Student: The target is a STAS/SEC14 domain-containing protein from Archangium.

Its sequence is: MSESRCFASLDDSHWPLLITRIVGEGSNQEFDDYLVRSTRSMDRGQTHVLVVDLSDAVGMSPEQRRRLEQWSQDHDEVMQRTVVGTAYITSTAVVRLALSVLLHVRRPPYPYIIVAREQQALEWAIKRLEDVGLHASAGRIRRDLGLLSQPRAG

The starting minibinder is: MKLTEEQQRNLLELVIELYTKYVIKDLKNLEDYKEEYKDAIEDNIDDFEEELEEIIDDFFENEEEMSDADLDNKFKEAAEKFKEKILKK

Structure prediction before any mutation:
Amino acid sequence: MSESRCFASLDDSHWPLLITRIVGEGSNQEFDDYLVRSTRSMDRGQTHVLVVDLSDAVGMSPEQRRRLEQWSQDHDEVMQRTVVGTAYITSTAVVRLALSVLLHVRRPPYPYIIVAREQQALEWAIKRLEDVGLHASAGRIRRDLGLLSQPRAG
Amino acid sequence: MKLTEEQQRNLLELVIELYTKYVIKDLKNLEDYKEEYKDAIEDNIDDFEEELEEIIDDFFENEEEMSDADLDNKFKEAAEKFKEKILKK
Repeated sequence: MSESRCFASLDDSHWPLLITRIVGEGSNQEFDDYLVRSTRSMDRGQTHVLVVDLSDAVGMSPEQRRRLEQWSQDHDEVMQRTVVGTAYITSTAVVRLALSVLLHVRRPPYPYIIVAREQQALEWAIKRLEDVGLHASAGRIRRDLGLLSQPRAG
Repeated sequence: MKLTEEQQRNLLELVIELYTKYVIKDLKNLEDYKEEYKDAIEDNIDDFEEELEEIIDDFFENEEEMSDADLDNKFKEAAEKFKEKILKK
């Protein structure tokens, strides 16, 4: 199942790392499905970190923005308790600027970073897991994702 | 993604609008905020937004050299200058 036709993919095979990839502009149905899947991840009630890849995202309609705002309000307490961070990936300067301002204005209940490259996001996310004591998970994830390009003495 | 020039301009105008509203809301929530400051805000808002636009223009002219953190810091510096002008009146 390697087709990339999906508006949103949520890859939890490396839990407690959740990797979400957003591609293009989704229909309202596709956006609602994404929110349902996101709710299922939150319903685990487990400490986790998010990587959200927006490299191929185009935007969202005003209606989708309202639904995301409501979803965020509904899950604010569980996100504050369970999400230890979110790393956003975007290489488009205008999108990075817009995201930075939006997150500053509507501050999420978790630490975040905006980076241009997937490896930067993964390294940051794994560090967050280490910082909260999930060392075995972090080690497994590094091995499974092939992050052998660890900083060499810096 | 590749945005058209019009899409980029519309997004940038939105960014300036949102950040300006945020800064003004933050200023109005201060315990020391006085009604007389509304006139100072009106007198200075265009200059503030022009400064934000200049920062954005510099960002795009130097996009390989200016990080997101640099951009955020420049926005914050502009906001602090704006607030200082308002509160010192």

Tutor: Every structure and every effect on binding we discuss comes from computation, not measurement.

Student: The first mutant changes binder Asp72 to Phe. In helix 3, the aspartate only grazes the target's Ser100. What happens?

Tutor: Predicted affinity rises, making this the current lead. Phe72 rests against target His104, although binder Met1 and Phe75 lose contacts. The ring probably offers a packing surface that the short, charged aspartate lacks.

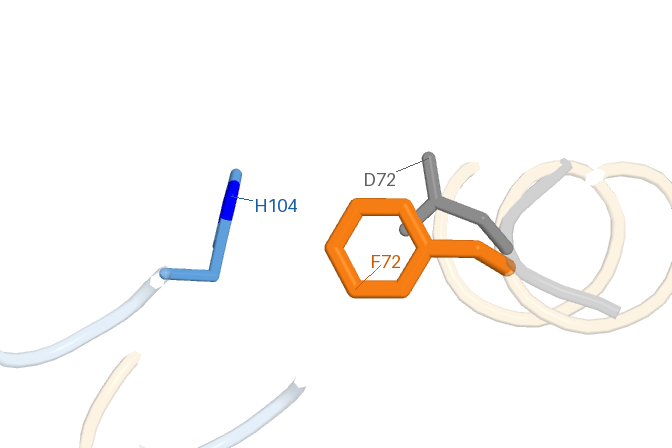
Binder Asp72 to Phe near target His104, with the old binder overlaid on the new pose: old side chain gray, new orange, target residues blue. Throughout, dashed lines are the polar contacts of just the one model drawn; the text follows the consensus of the predictions, so the two can differ.

Student: What about Val15 to Leu with Phe72 to Met? Val15, in helix 1, touches target Leu97 and Ala98, while Phe72 touches His104.

Tutor: Predicted affinity falls, so the lead stands. Leu15 adds target Val101, and Met72 spans Ser100, Val101 and His104, but binder Gln7, Leu12 and Leu14 lose contacts. Helix 1 may sit less well, though neither substitution is isolated.

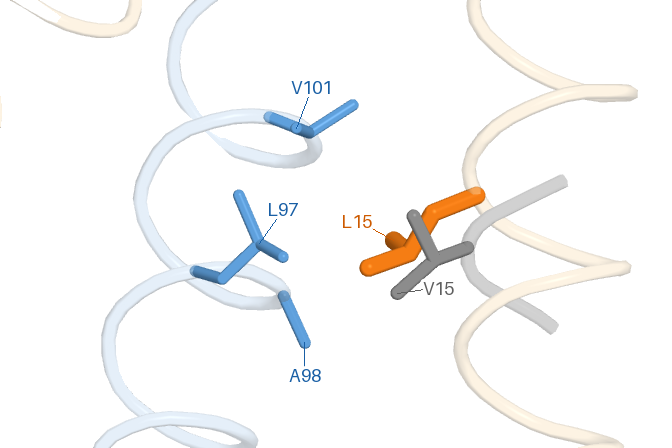
Binder Val15 to Leu beside target Leu97, Ala98 and Val101.

Student: And Leu11 to Met with Phe60 to Leu? Both touch target Val94, from helices 1 and 2 respectively, and Leu11 also meets Val95.

Tutor: The pair raises predicted affinity and is carried forward. Met11 adds target Ala98, Leu60 adds Ala93, and binder Asp68 gains a hydrogen bond to Ser100. Flexible aliphatic chains may fit these small hydrophobic residues more closely.

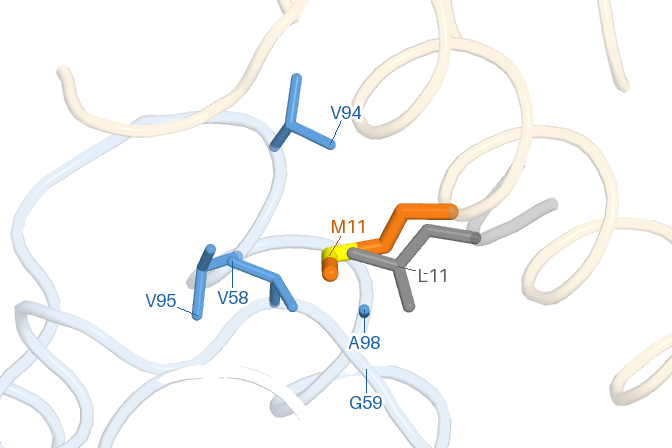
Binder Leu11 to Met among target Val58, Gly59, Val94, Val95 and Ala98.

Student: Suppose we change Leu3 to Ala and Tyr22 to Ile. Leu3, in the opening loop, covers target Val58 and Val94; Tyr22, in helix 1, meets Val105.

Tutor: Predicted affinity falls sharply, and we discard the mutant. No reliable binding arrangement emerges, so new contacts cannot be described. Shrinking side chains at both ends of the interface may remove needed support.

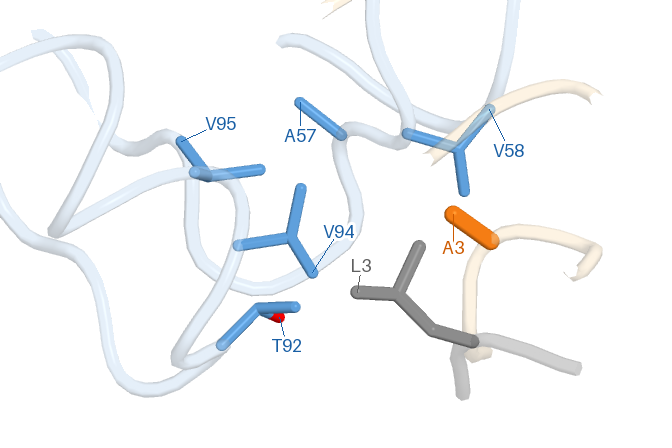
Binder Leu3 to Ala near target Ala57, Val58, Thr92, Val94 and Val95.

Student: How about Phe59 to Tyr and Asp68 to Glu? Phe59, in helix 2, lies against target Leu97. Asp68, in helix 3, forms a salt bridge with Arg96 and a hydrogen bond with Ser100.

Tutor: Predicted affinity rises, and both join the lead. The partners stay the same, so contacts alone don't explain it. Glutamate's extra carbon might let it reach them more comfortably.

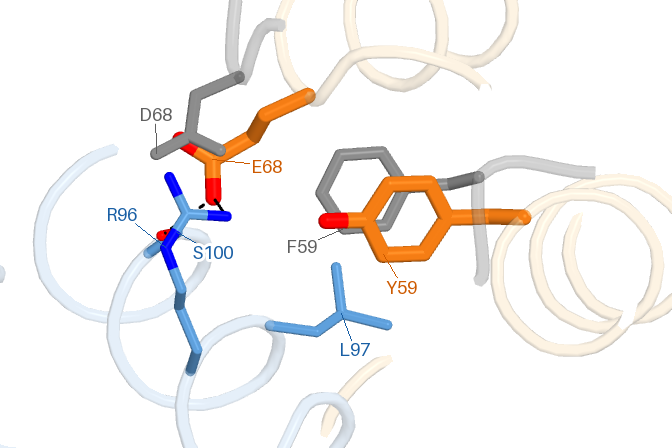
Binder Asp68 to Glu and Phe59 to Tyr with target Arg96, Leu97 and Ser100.

Student: Next is Leu12 to Thr with Glu63 to Leu. Leu12, in helix 1, brushes target Val94, and Glu63, in a loop, has no consistent partner.

Tutor: There is a large fall in predicted affinity, so neither is kept. The binder settles in a different position, with Thr12 skimming target Glu69, Leu102, Val105 and Arg106, and Leu63 unengaged. The local contacts don't explain that shift.

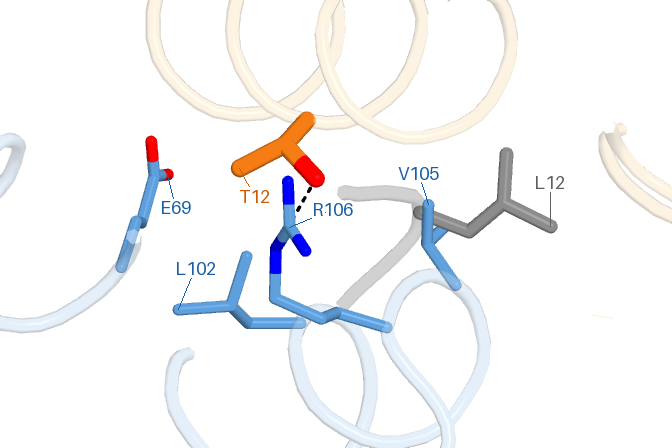
Binder Leu12 to Thr near target Glu69, Leu102, Val105 and Arg106, with the old binder overlaid on the new pose.

Student: What of Leu3 to Tyr, Glu17 to Trp and Phe72 to His? Leu3 touches target Val58, Thr92 and Val94. Glu17, in helix 1, pairs with Arg65, and Phe72 covers Ser100, Val101 and His104.

Tutor: Predicted affinity falls steeply, leaving the lead unchanged. Tyr3 hydrogen-bonds to target Ala57's backbone and His72 to Ser100, but binder Glu68 loses its own bond to that serine. Trp17 finds no stable partner. Giving up the Arg65 salt bridge is one plausible cost among several.

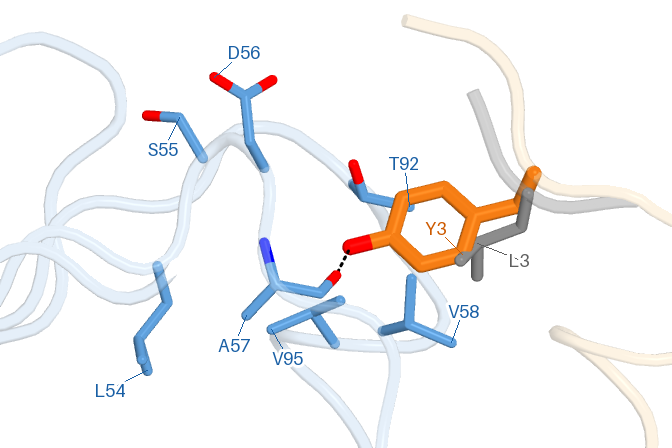
Binder Leu3 to Tyr near target Asp56, Ala57, Val58, Thr92 and Val95.

Student: And Leu71 to Val alone? This helix 3 leucine sits against target Leu97.

Tutor: It lowers predicted affinity and is dropped. Val71 still reaches Leu97, but binder Glu68 loses its hydrogen bond to target Ser100. A shorter, beta-branched residue, less suited to helices, may disturb the packing of helix 3.

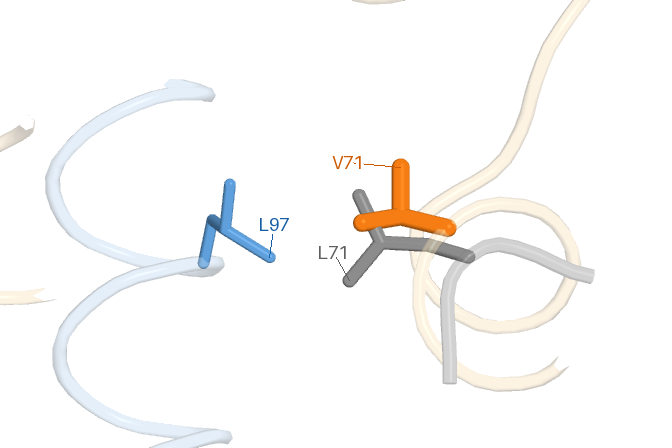
Binder Leu71 to Val beside target Leu97.

Student: Consider Leu14 to Phe, Leu18 to Met and Tyr59 to Asp. The helix 1 leucines touch target Arg65 and Leu102 respectively, and Tyr59 touches Leu97.

Tutor: Predicted affinity falls a long way, so we keep the lead. Phe14 retains target Arg65, Met18 adds Val101, and Asp59 trades Leu97 for Ala93 and a salt bridge with Arg96. Binder Val15 also loses Leu97. Uncovering that hydrophobic residue may outweigh the new charge pair, though any of the three could contribute.

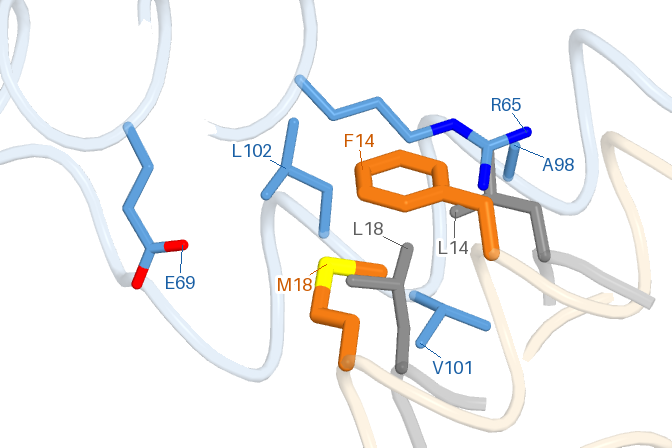
Binder Leu18 to Met and Leu14 to Phe near target Arg65, Glu69, Ala98, Val101 and Leu102.

Student: What about Glu17 to Asp with Lys21 to Asp, both in helix 1? Glu17 holds the salt bridge to target Arg65, while Lys21 has no regular contact.

Tutor: Predicted affinity rises, giving a new lead. Asp21 takes over the salt bridge, Asp17 only just reaches Arg65, and binder Leu18 now leans on it too. Replacing a positive charge with a negative one near an arginine probably helps.

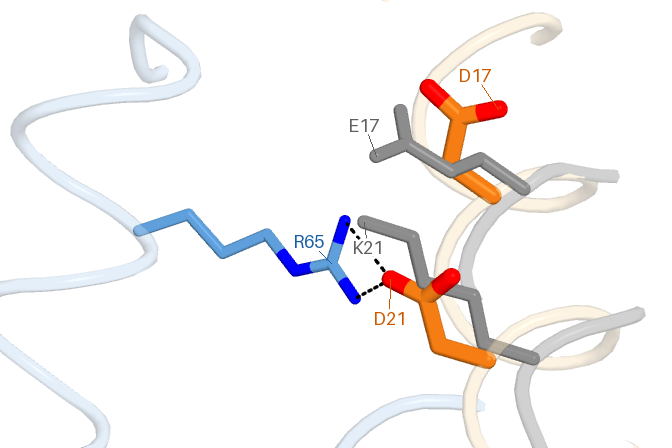
Binder Glu17 to Asp and Lys21 to Asp beside target Arg65.

Student: And Lys2 to Glu with Asp26 to Gln? Neither the loop lysine nor the helix 1 aspartate consistently touches the target.

Tutor: Predicted affinity is essentially unchanged, and the lead stays. The replacements make no lasting contact either, which probably explains it.

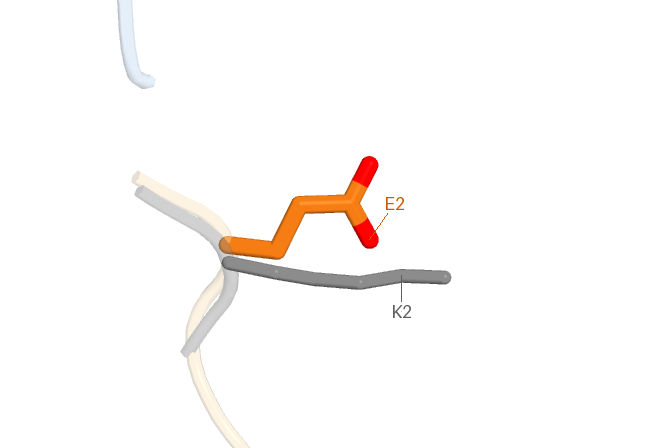
Binder Lys2 to Glu, with no target residue near enough to draw.

Student: What follows from Leu3 to Phe and Leu60 to Phe? Leu3 currently touches target Thr92 and Val95, and Leu60 touches Ala93 and Val94.

Tutor: Predicted affinity falls, and both leucines remain. Phe3 adds target Val58 and Val94, and Phe60 adds Leu97, while binder Met11 shifts from Val95 to Ala98. The rings may crowd this patch: touching more residues need not mean fitting better.

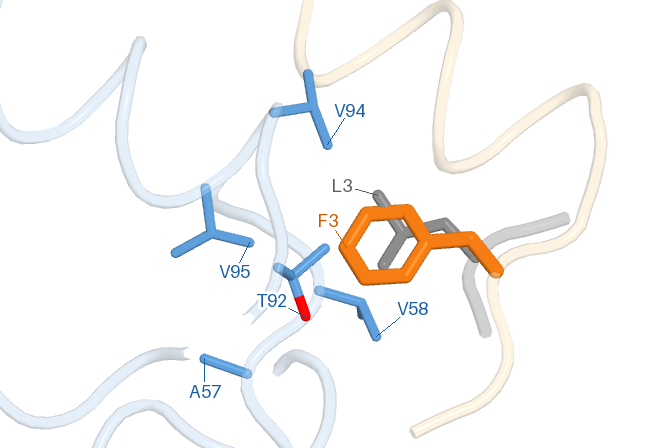
Binder Leu3 to Phe among target Ala57, Val58, Thr92, Val94 and Val95.

Student: Does Glu49 to Lys matter? The glutamate, in helix 2, has no steady partner on the target.

Tutor: Predicted affinity stays about level, so it isn't adopted. Lys49 is also unengaged, and the charge reversal is presumably too remote to matter.

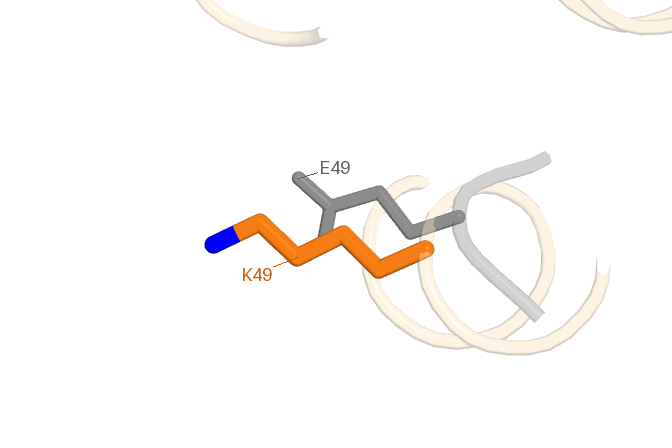
Binder Glu49 to Lys, with no target residue within drawing range.

Student: Suppose Leu12 to Thr and Glu63 to Leu return, alongside Leu18 to Ile. Leu12 now touches target Val94, Glu63 grazes Ala93, and Leu18 meets Arg65, Val101 and Leu102.

Tutor: Here predicted affinity rises, and all three enter the lead. Ile18 adds target Val105, Leu63 settles against Ala93, and Thr12 only brushes Val94. Broader hydrophobic coverage may help. Two of these substitutions fared badly before, so context seems important, but the difference could lie in Ile18 or the intervening changes at 17 and 21.

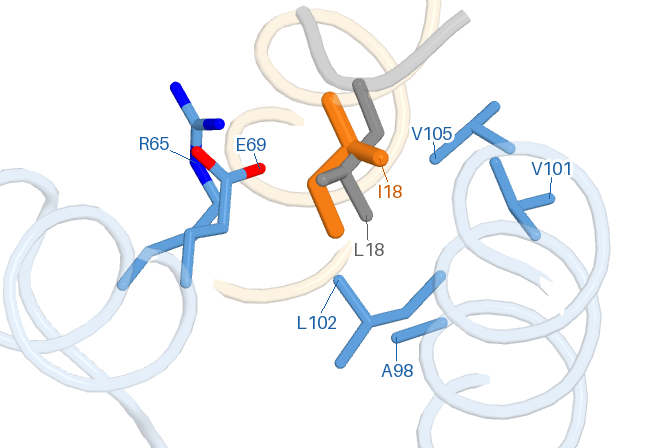
Binder Leu18 to Ile near target Arg65, Glu69, Ala98, Val101, Leu102 and Val105.

Student: What about Gln7 to Tyr? In helix 1, the glutamine lies against target Val58.

Tutor: Predicted affinity falls heavily, and Gln7 stays. Tyr7 keeps Val58, adds Val95 and hydrogen-bonds to Ala57's backbone. However, binder Met1 loses target Asp56, and Leu14 loses Arg65. The bulky ring may push the start of the binder out of place.

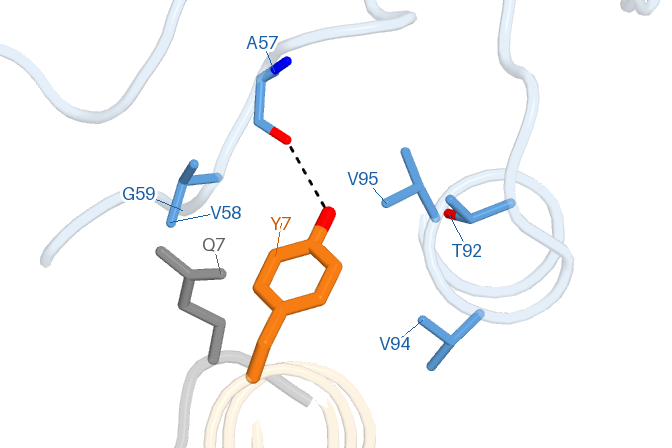
Binder Gln7 to Tyr among target Ala57, Val58, Gly59, Thr92, Val94 and Val95.

Student: And Gln7 to Tyr combined with Leu71 to Met? The originals touch target Val58 and Leu97 respectively.

Tutor: Again the fall in predicted affinity is large, and the lead holds. Tyr7 makes the same contacts as before, and Met71 keeps Leu97. Since the tyrosine alone causes a large fall, we learn little about the methionine.

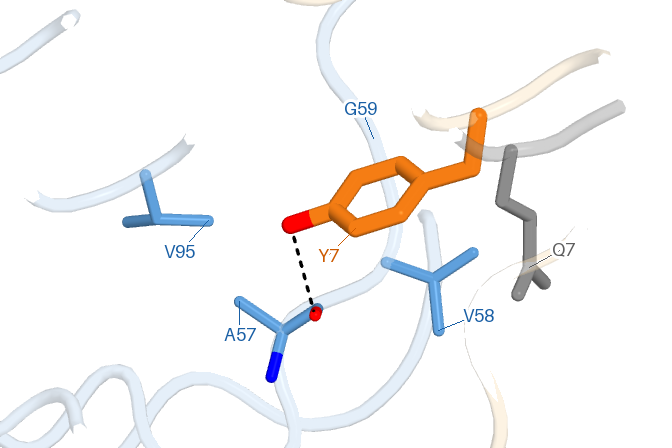
Binder Gln7 to Tyr beside target Ala57, Val58, Gly59 and Val95.

Student: How about Leu3 to Met, Glu68 to Asp and Phe75 to Glu? Leu3 touches target Thr92, Glu68 bonds with Arg96 and Ser100, and Phe75, in helix 3, skims Val101.

Tutor: Predicted affinity falls markedly, and none is kept. Met3 adds target Val58 and Val94, but Asp68 hardly reaches its partners, and Glu75 has no stable contact. Losing those polar bonds and putting a charge near a hydrophobic surface could both hurt.

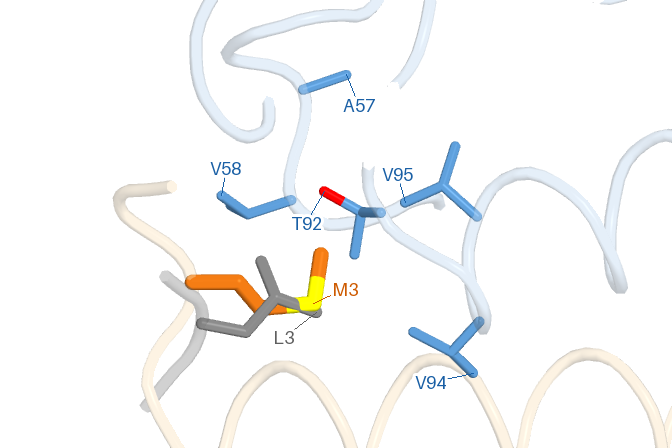
Binder Leu3 to Met near target Ala57, Val58, Thr92, Val94 and Val95.

Student: Which design is best overall?

Tutor: The lead that gained Thr12, Ile18 and Leu63. It also carries Met11, Asp17, Asp21, Tyr59, Leu60, Glu68 and Phe72. Its modelled interface is confident, and its predicted affinity is far above the starting design's.

Its sequence is: MKLTEEQQRNMTELVIDIYTDYVIKDLKNLEDYKEEYKDAIEDNIDDFEEELEEIIDDYLENLEEMSEADLFNKFKEAAEKFKEKILKK

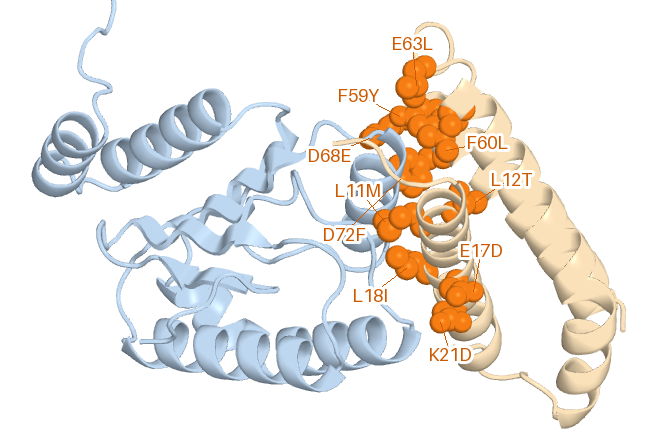
The final complex, with the target pale blue, the binder pale orange and side chains that differ from the start as orange spheres.

Student: So what does this target want from a binder?

Tutor: The predictions favor hydrophobic coverage of the target's helical stretch from Ala93 to Val105. Aliphatic binder residues Met11, Val15, Ile18, Leu60 and Leu63 supply much of it, while Ile56, Tyr59 and Leu71 gather around target Leu97. Aromatic Tyr19, Tyr22 and Phe72 cover the end bearing target Val101, His104 and Val105. They also favor acids within reach of the flanking arginines: binder Asp21 for target Arg65, and Glu68 for Arg96 and nearby Ser100.

They disfavor tyrosine at binder position 7 and valine at 71. Replacing Leu3, restoring Phe60 or putting acids at 59 or 75 also looks unfavorable, though those substitutions appear only in combinations. Extra contacts are not enough, since several mutants gain them while predicted affinity falls.